# Fitting a nanobody to a bacterial transglutaminase

The surface that this nanobody covered on a transglutaminase from Betaproteobacteria consisted mostly of loops, which offered hydrophobic side chains, accessible backbone and scattered charges. All structures and outcomes described here were computed with a structural model and remain unverified by experiment.

Target sequence: MEQTLKTRFGQKPLQVFQAWRQTVAGARGLSDSARMEAINNFFNRNMAFVDDQILWGEVDYWATPLESIGKGGGDCEDFAIAKYFSLLEAGVDNAKLRLTYVKARIGGPESSVTQAHMVLTYYATPQAEPLVLDNLIGEIRPASRRPDLIPVFSFNRDGVYVPGATTASVDRLSRWKNLLQRMQQQGYYP

Starting binder: QVQLVESGGGLVQAGGSLRLSCAASGSFSEIVTMGWYRQAPGKQREVVATSGRGGVTAYADSVKGRFTISRDNDKNTVDLQMNNLKPEDTADYYCRAMVLGGDDYISDYWGQGTQVTVSS

Residues are numbered sequentially along each chain, without antibody-specific numbering. At the start, the binder's CDR2 lay against target residues Asn46 to Phe49, while its CDR3 reached target residues Arg105 to Pro109, Leu136 and Ile137. Each mutant carried two binder mutations, made on the running best.

## Mutant 1

The p.Tyr105Trp and p.Ser107Tyr variant of the binder gained predicted affinity. In CDR3, Trp105 kept the tyrosine's contacts with target Arg105, Gly108, Pro109, Pro147 and Asp148. Binder Tyr107 rested on target Gly107 and Gly108, which serine had only grazed. Glycines leave the backbone accessible to flat rings, so added aromatic surface at either position may have helped. This mutant became the running best.

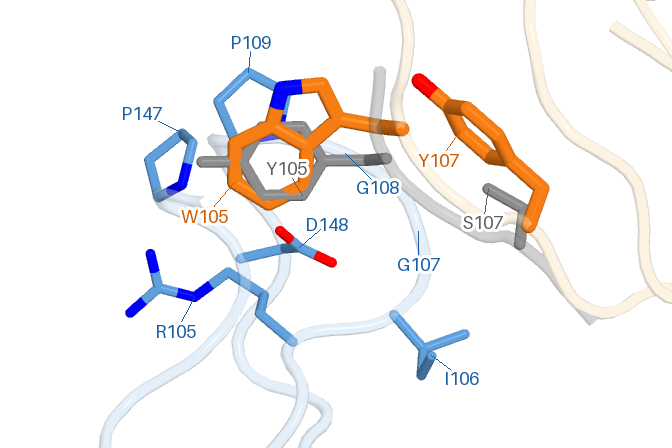
Mutations p.Tyr105Trp and p.Ser107Tyr, with old side chains gray, new ones orange, and target Arg105 to Pro109, Pro147 and Asp148 blue. In every panel, a dashed line is a polar contact in that particular model; a bond that most other predictions lack is treated as absent in the text.

## Mutant 2

Introducing p.Thr50Ser and p.Asp104Tyr brought a decline in predicted binding. In CDR2, Ser50 gained a hydrogen bond to the backbone of target Phe49, but in CDR3, neutral Tyr104 gave up the salt bridge to target Arg141. Binder Tyr37 and Arg96 also lost their links to target Asp51. These losses probably outweighed the new bond.

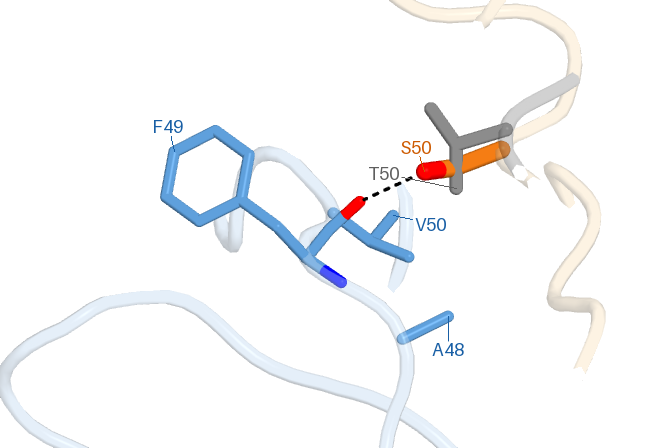
Mutation p.Thr50Ser beside target Ala48, Phe49 and Val50.

## Mutant 3

Against the running best, p.Thr50Met with p.Asp108Glu likely tied on modelled binding. Binder Met50 settled against target Val50, which threonine had only brushed, while Glu108 in CDR3 stayed peripheral. The extra packing brought no evident net benefit, and neither mutation was kept.

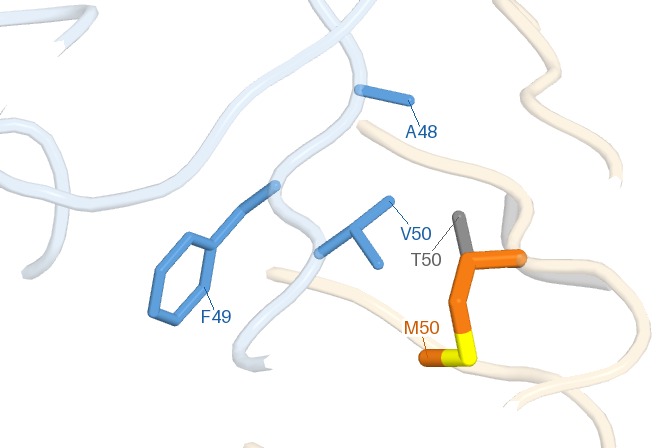
Mutation p.Thr50Met beside target Ala48, Phe49 and Val50.

## Mutant 4

The verdict on p.Arg96Thr with p.Asp104Glu was reduced predicted binding. Binder Glu104 preserved the salt bridge to target Arg141, whereas short, neutral Thr96 could not replace the one between CDR3 and target Asp51. That missing charge pair was the likelier cause, although the mutations were not tested separately.

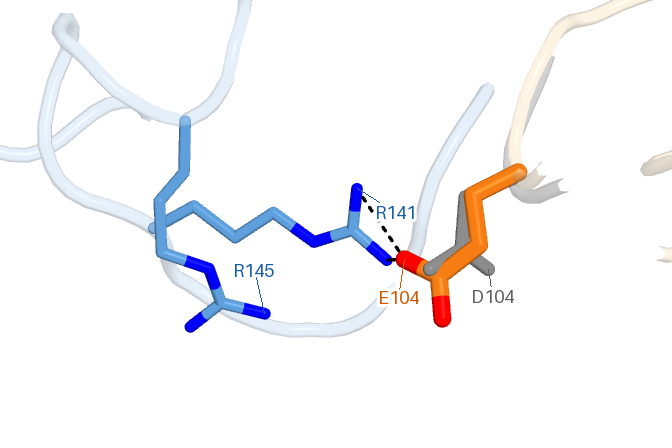
Mutation p.Asp104Glu with target Arg141 and Arg145.

## Mutant 5

The p.Val32Leu and p.Ile106Val variant lost predicted affinity. In CDR1, Leu32 reached target Ile137 as well as Leu136. In CDR3, Val106 let go of target Ile137 but kept its backbone hydrogen bond with target Gly107. Binder Arg53 also lost its bond to the backbone of target Asn135, suggesting a poorer fit around this loop.

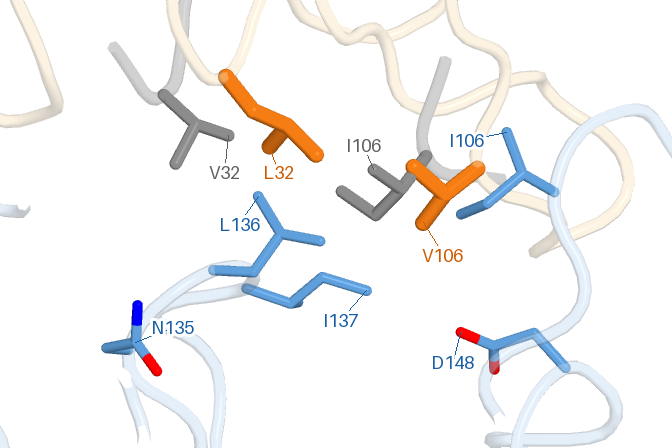
Mutations p.Ile106Val and p.Val32Leu near target Ile106, Asn135, Leu136 and Ile137.

## Mutant 6

Introducing p.Thr33Glu and p.Val56Trp produced a steep decline in computed binding. In CDR1, Glu33 lost threonine's light contact with target Phe49. In CDR2, Trp56 touched target Met47 and Ala48 but, despite its size, no longer Asn46. The ring may have been too bulky, or the new charge poorly accommodated.

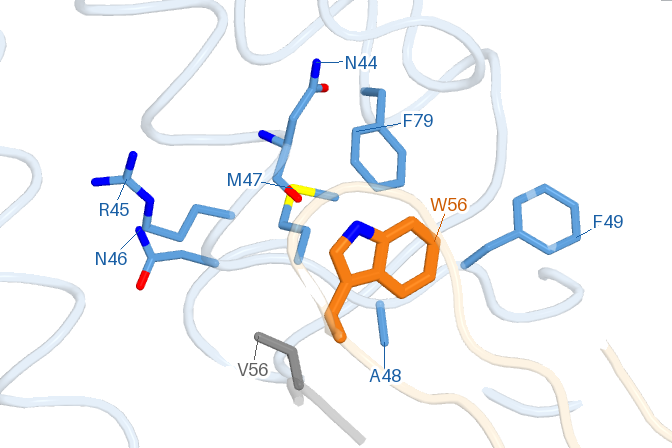
Mutation p.Val56Trp beside target Asn44 to Phe49.

## Mutant 7

Against the running best, p.Gly55Asp with p.Ala58Val likely won on modelled binding. Both lay in CDR2, where Asp55 made no lasting target contact. Binder Val58, however, nestled among target Ala48, Val50, Leu55 and Gly72, a largely nonpolar patch that alanine had scarcely reached. Filling it plausibly explained the gain, and both mutations were carried forward.

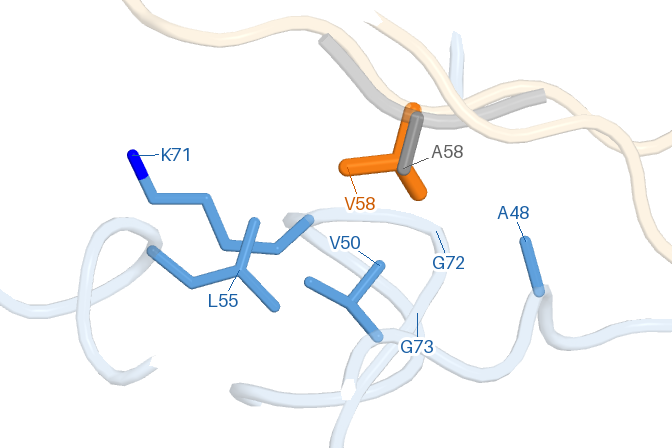
Mutation p.Ala58Val among target Ala48, Val50, Leu55 and Gly72.

## Mutant 8

The verdict on p.Thr50Asp with p.Asp108Glu was greatly reduced predicted binding. Binder Asp50 lay against target Val50, as threonine had in the running best, and binder Glu108 remained marginal. Since mutant 3 had tolerated that glutamate, suspicion fell on the cost of stripping water from aspartate beside a hydrophobic side chain.

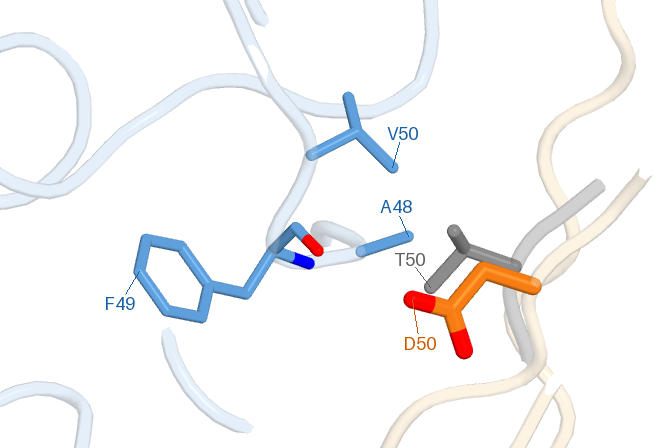
Mutation p.Thr50Asp beside target Ala48, Phe49 and Val50.

## Mutant 9

The p.Val58Ala and p.Tyr107Ser variant lost predicted affinity. Both mutations restored starting residues. Binder Ala58 withdrew from target Leu55 and Gly72, and binder Ser107 no longer covered target Gly107 and Gly108. This supported the value of the larger side chains without showing which mattered more.

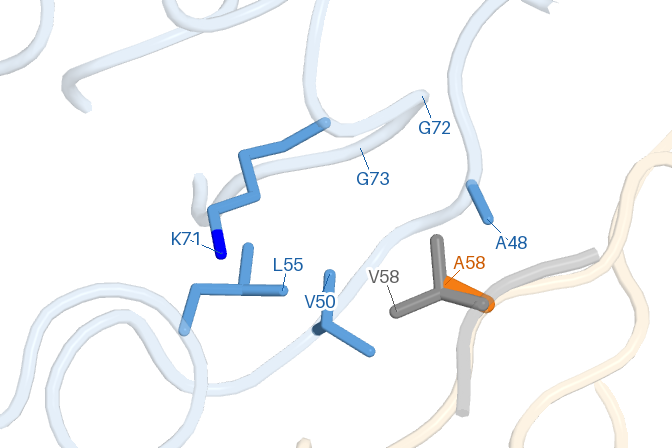
Mutation p.Val58Ala with target Ala48, Val50, Leu55 and Gly72.

## Mutant 10

Introducing p.Arg96Gln and p.Asp104Tyr gave a sharp decline in expected binding. The salt bridges to target Asp51 and Arg141 both vanished, and the binder adopted a different pose, with its Tyr104 against target Ala128, Glu129 and Pro130. The two charge pairs had probably helped to fix its orientation.

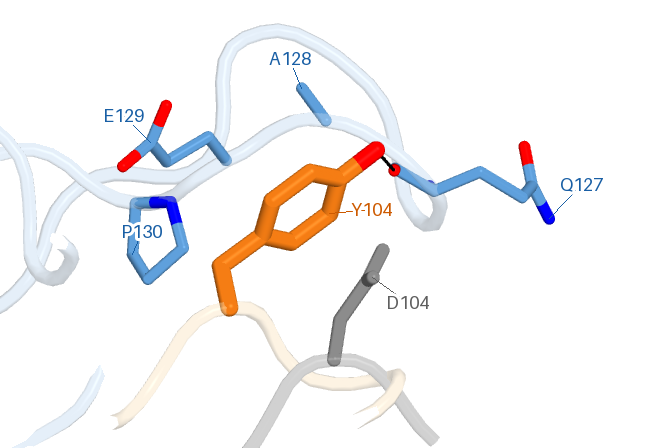
Mutation p.Asp104Tyr near target Gln127 to Pro130, with the old binder laid onto the new pose.

## Mutant 11

Against the running best, p.Arg53Tyr with p.Trp105His likely lost heavily on modelled binding. Binder Arg53 had hydrogen-bonded to the backbone of target Asn135 and Leu136, and binder Trp105 had spanned a patch including target Pro109 and Pro147. The mutant could not be placed reliably on the target, so no new contacts were available to explain the loss.

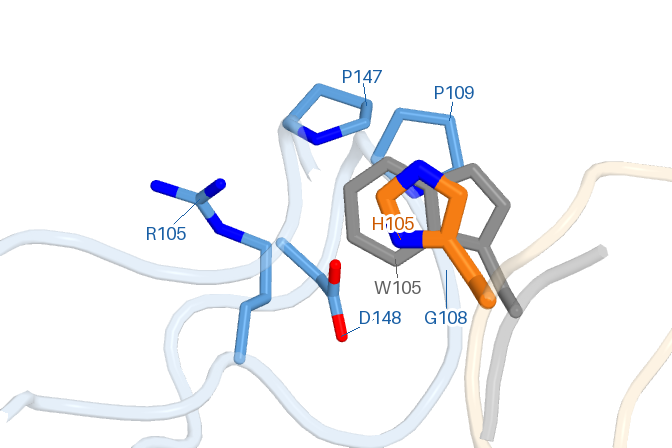
Mutation p.Trp105His with target Arg105, Pro109 and Pro147.

## Mutant 12

The verdict on p.Thr33Gly with p.Asp103Glu was reduced predicted binding. Binder Gly33 no longer brushed target Phe49, while Glu103 in CDR3 gained a backbone hydrogen bond to target Arg141. Framework Val47 lost contact with target Ile54. These mixed changes did not clearly explain the result, though glycine may have loosened CDR1.

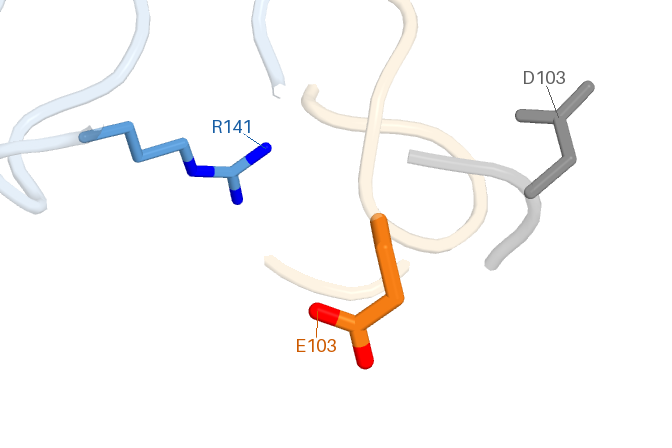
Mutation p.Asp103Glu near target Arg141, with the old binder laid onto the new pose.

## Mutant 13

The p.Val58Ile and p.Arg96Ser variant lost a great deal of predicted affinity. Binder Ile58 retained all of valine's contacts and added target Gly73, but binder Ser96 left target Asp51 without its salt bridge. As in mutants 4 and 10, removing the arginine accompanied a loss, making it the stronger suspect.

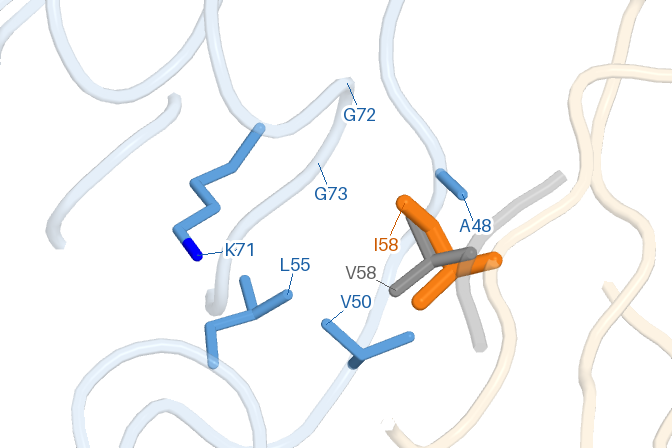
Mutation p.Val58Ile among target Val50, Leu55, Gly72 and Gly73.

## Mutant 14

Introducing p.Tyr107Phe and p.Asp108Leu led to a large decline in computed binding. Binder Phe107 still covered target Gly107 and Gly108, and binder Leu108 now pressed against target Ile106. Elsewhere, binder Val32 lost target Leu136, and binder Ile106 lost target Ile137. The new packing may have disturbed its neighbours, although a role for the missing hydroxyl could not be excluded.

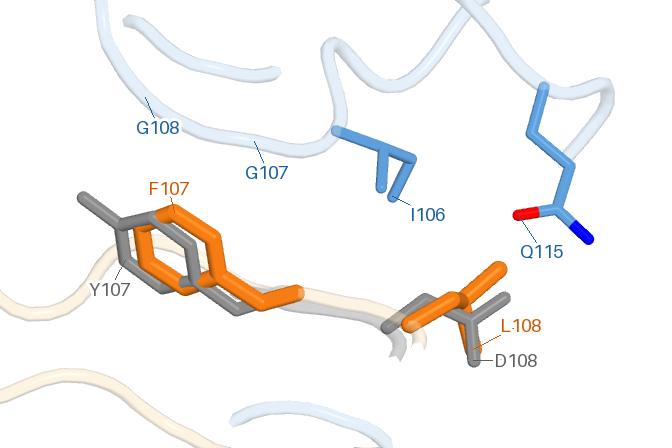
Mutations p.Tyr107Phe and p.Asp108Leu beside target Ile106, Gly107, Gly108 and Gln115.

## Mutant 15

Against the running best, p.Gly52Ala with p.Ile106Thr likely lost by a wide margin on modelled binding. In CDR2, Ala52 made firmer contact with target Ala48. Binder Thr106 kept the backbone bond with target Gly107 but released target Leu136 and Ile137, and binder Val32 and Met98 also parted from that leucine. A polar hydroxyl probably suited this hydrophobic cluster poorly.

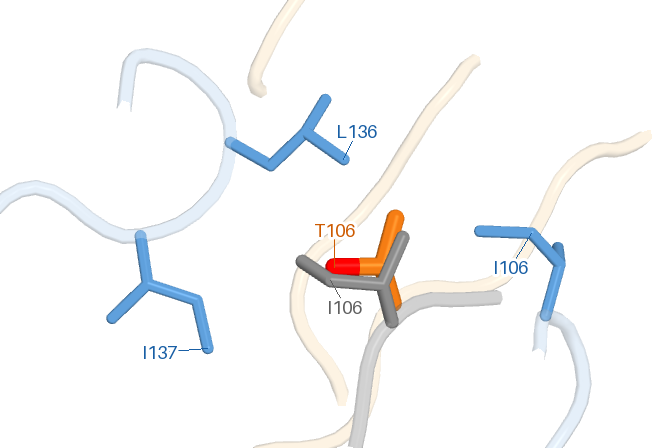
Mutation p.Ile106Thr with target Ile106, Leu136 and Ile137.

## Mutant 16

The verdict on p.Val56Ala with p.Ile106Val was improved predicted binding. Binder Ala56 still touched target Asn46, Met47 and Ala48, and binder Val106 held target Ile106, Leu136 and Ile137. Binder Thr33 gained packing against target Phe49 and a hydrogen bond to its backbone, so the smaller side chains may have allowed closer seating. Because p.Ile106Val also appeared in mutant 5, the difference presumably came from the accompanying residues. Both mutations entered the running best.

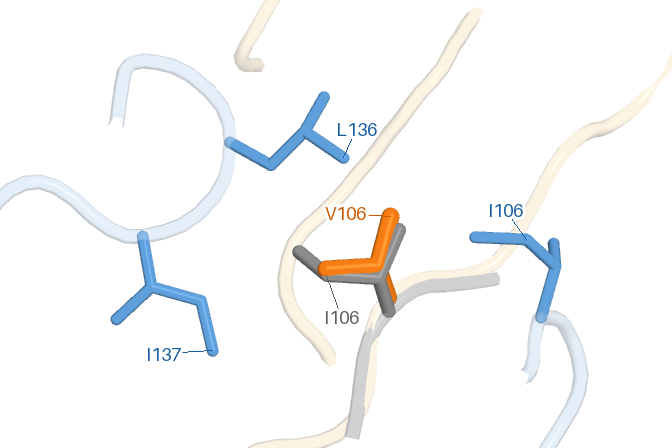
Mutation p.Ile106Val with target Ile106, Leu136 and Ile137.

## Mutant 17

The p.Asp55Thr and p.Asp108Asn variant roughly kept its predicted affinity. Before and after, binder position 55 only skimmed target Arg45, and binder position 108 only skimmed target Ile106. Neither peripheral charge appeared essential, and the running best stayed unchanged.

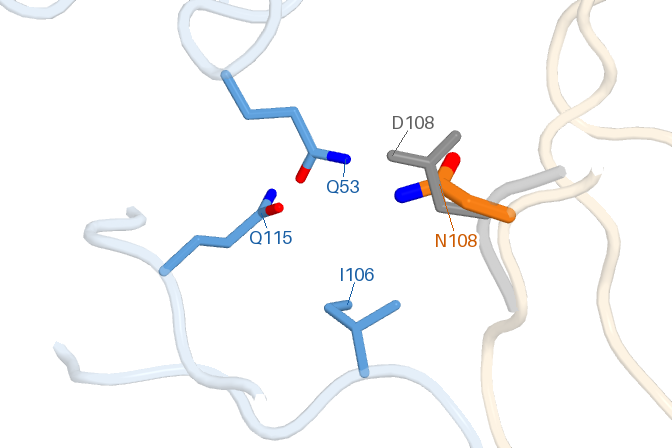
Mutation p.Asp108Asn near target Gln53, Ile106 and Gln115.

## What this target wanted from a binder

The best design overall was mutant 16, predicted to bind far better than the start. It carried p.Gly55Asp, p.Val56Ala, p.Ala58Val, p.Tyr105Trp, p.Ile106Val and p.Ser107Tyr.

Final binder: QVQLVESGGGLVQAGGSLRLSCAASGSFSEIVTMGWYRQAPGKQREVVATSGRGDATVYADSVKGRFTISRDNDKNTVDLQMNNLKPEDTADYYCRAMVLGGDDWVYDYWGQGTQVTVSS

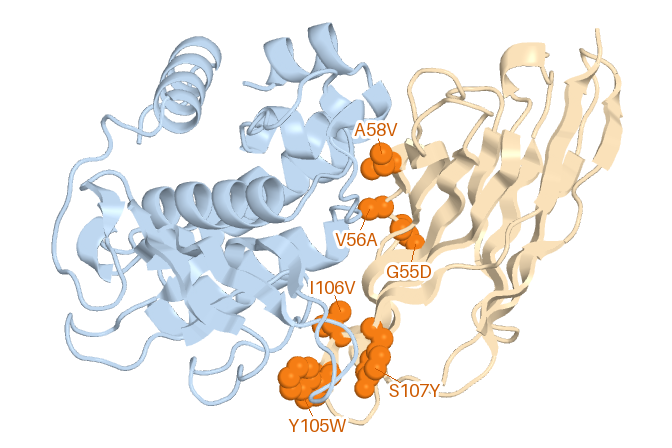
The final complex, with the target pale blue, the binder pale orange and side chains that differ from the start as orange spheres.

Because mutations came in pairs, preferences at single positions remained inferences. In the binder's CDR3, the predictions favored Arg96 opposite target Asp51 and an acidic residue at 104 opposite target Arg141. They also favored tryptophan at 105 and tyrosine at 107, flanking a branched nonpolar residue at 106 that met target Leu136 and Ile137. In CDR2, they favored a small side chain at 56 and valine at 58, with Arg53 retained against the target backbone. In CDR1, Val32 and Thr33 were best left in place.

The changes to avoid in the binder, on these predictions, were removing either CDR3 salt bridge, placing an acid at 33 or 50, adding bulk at 56 and making 106 polar. Binder positions 55 and 108 tolerated other polar residues.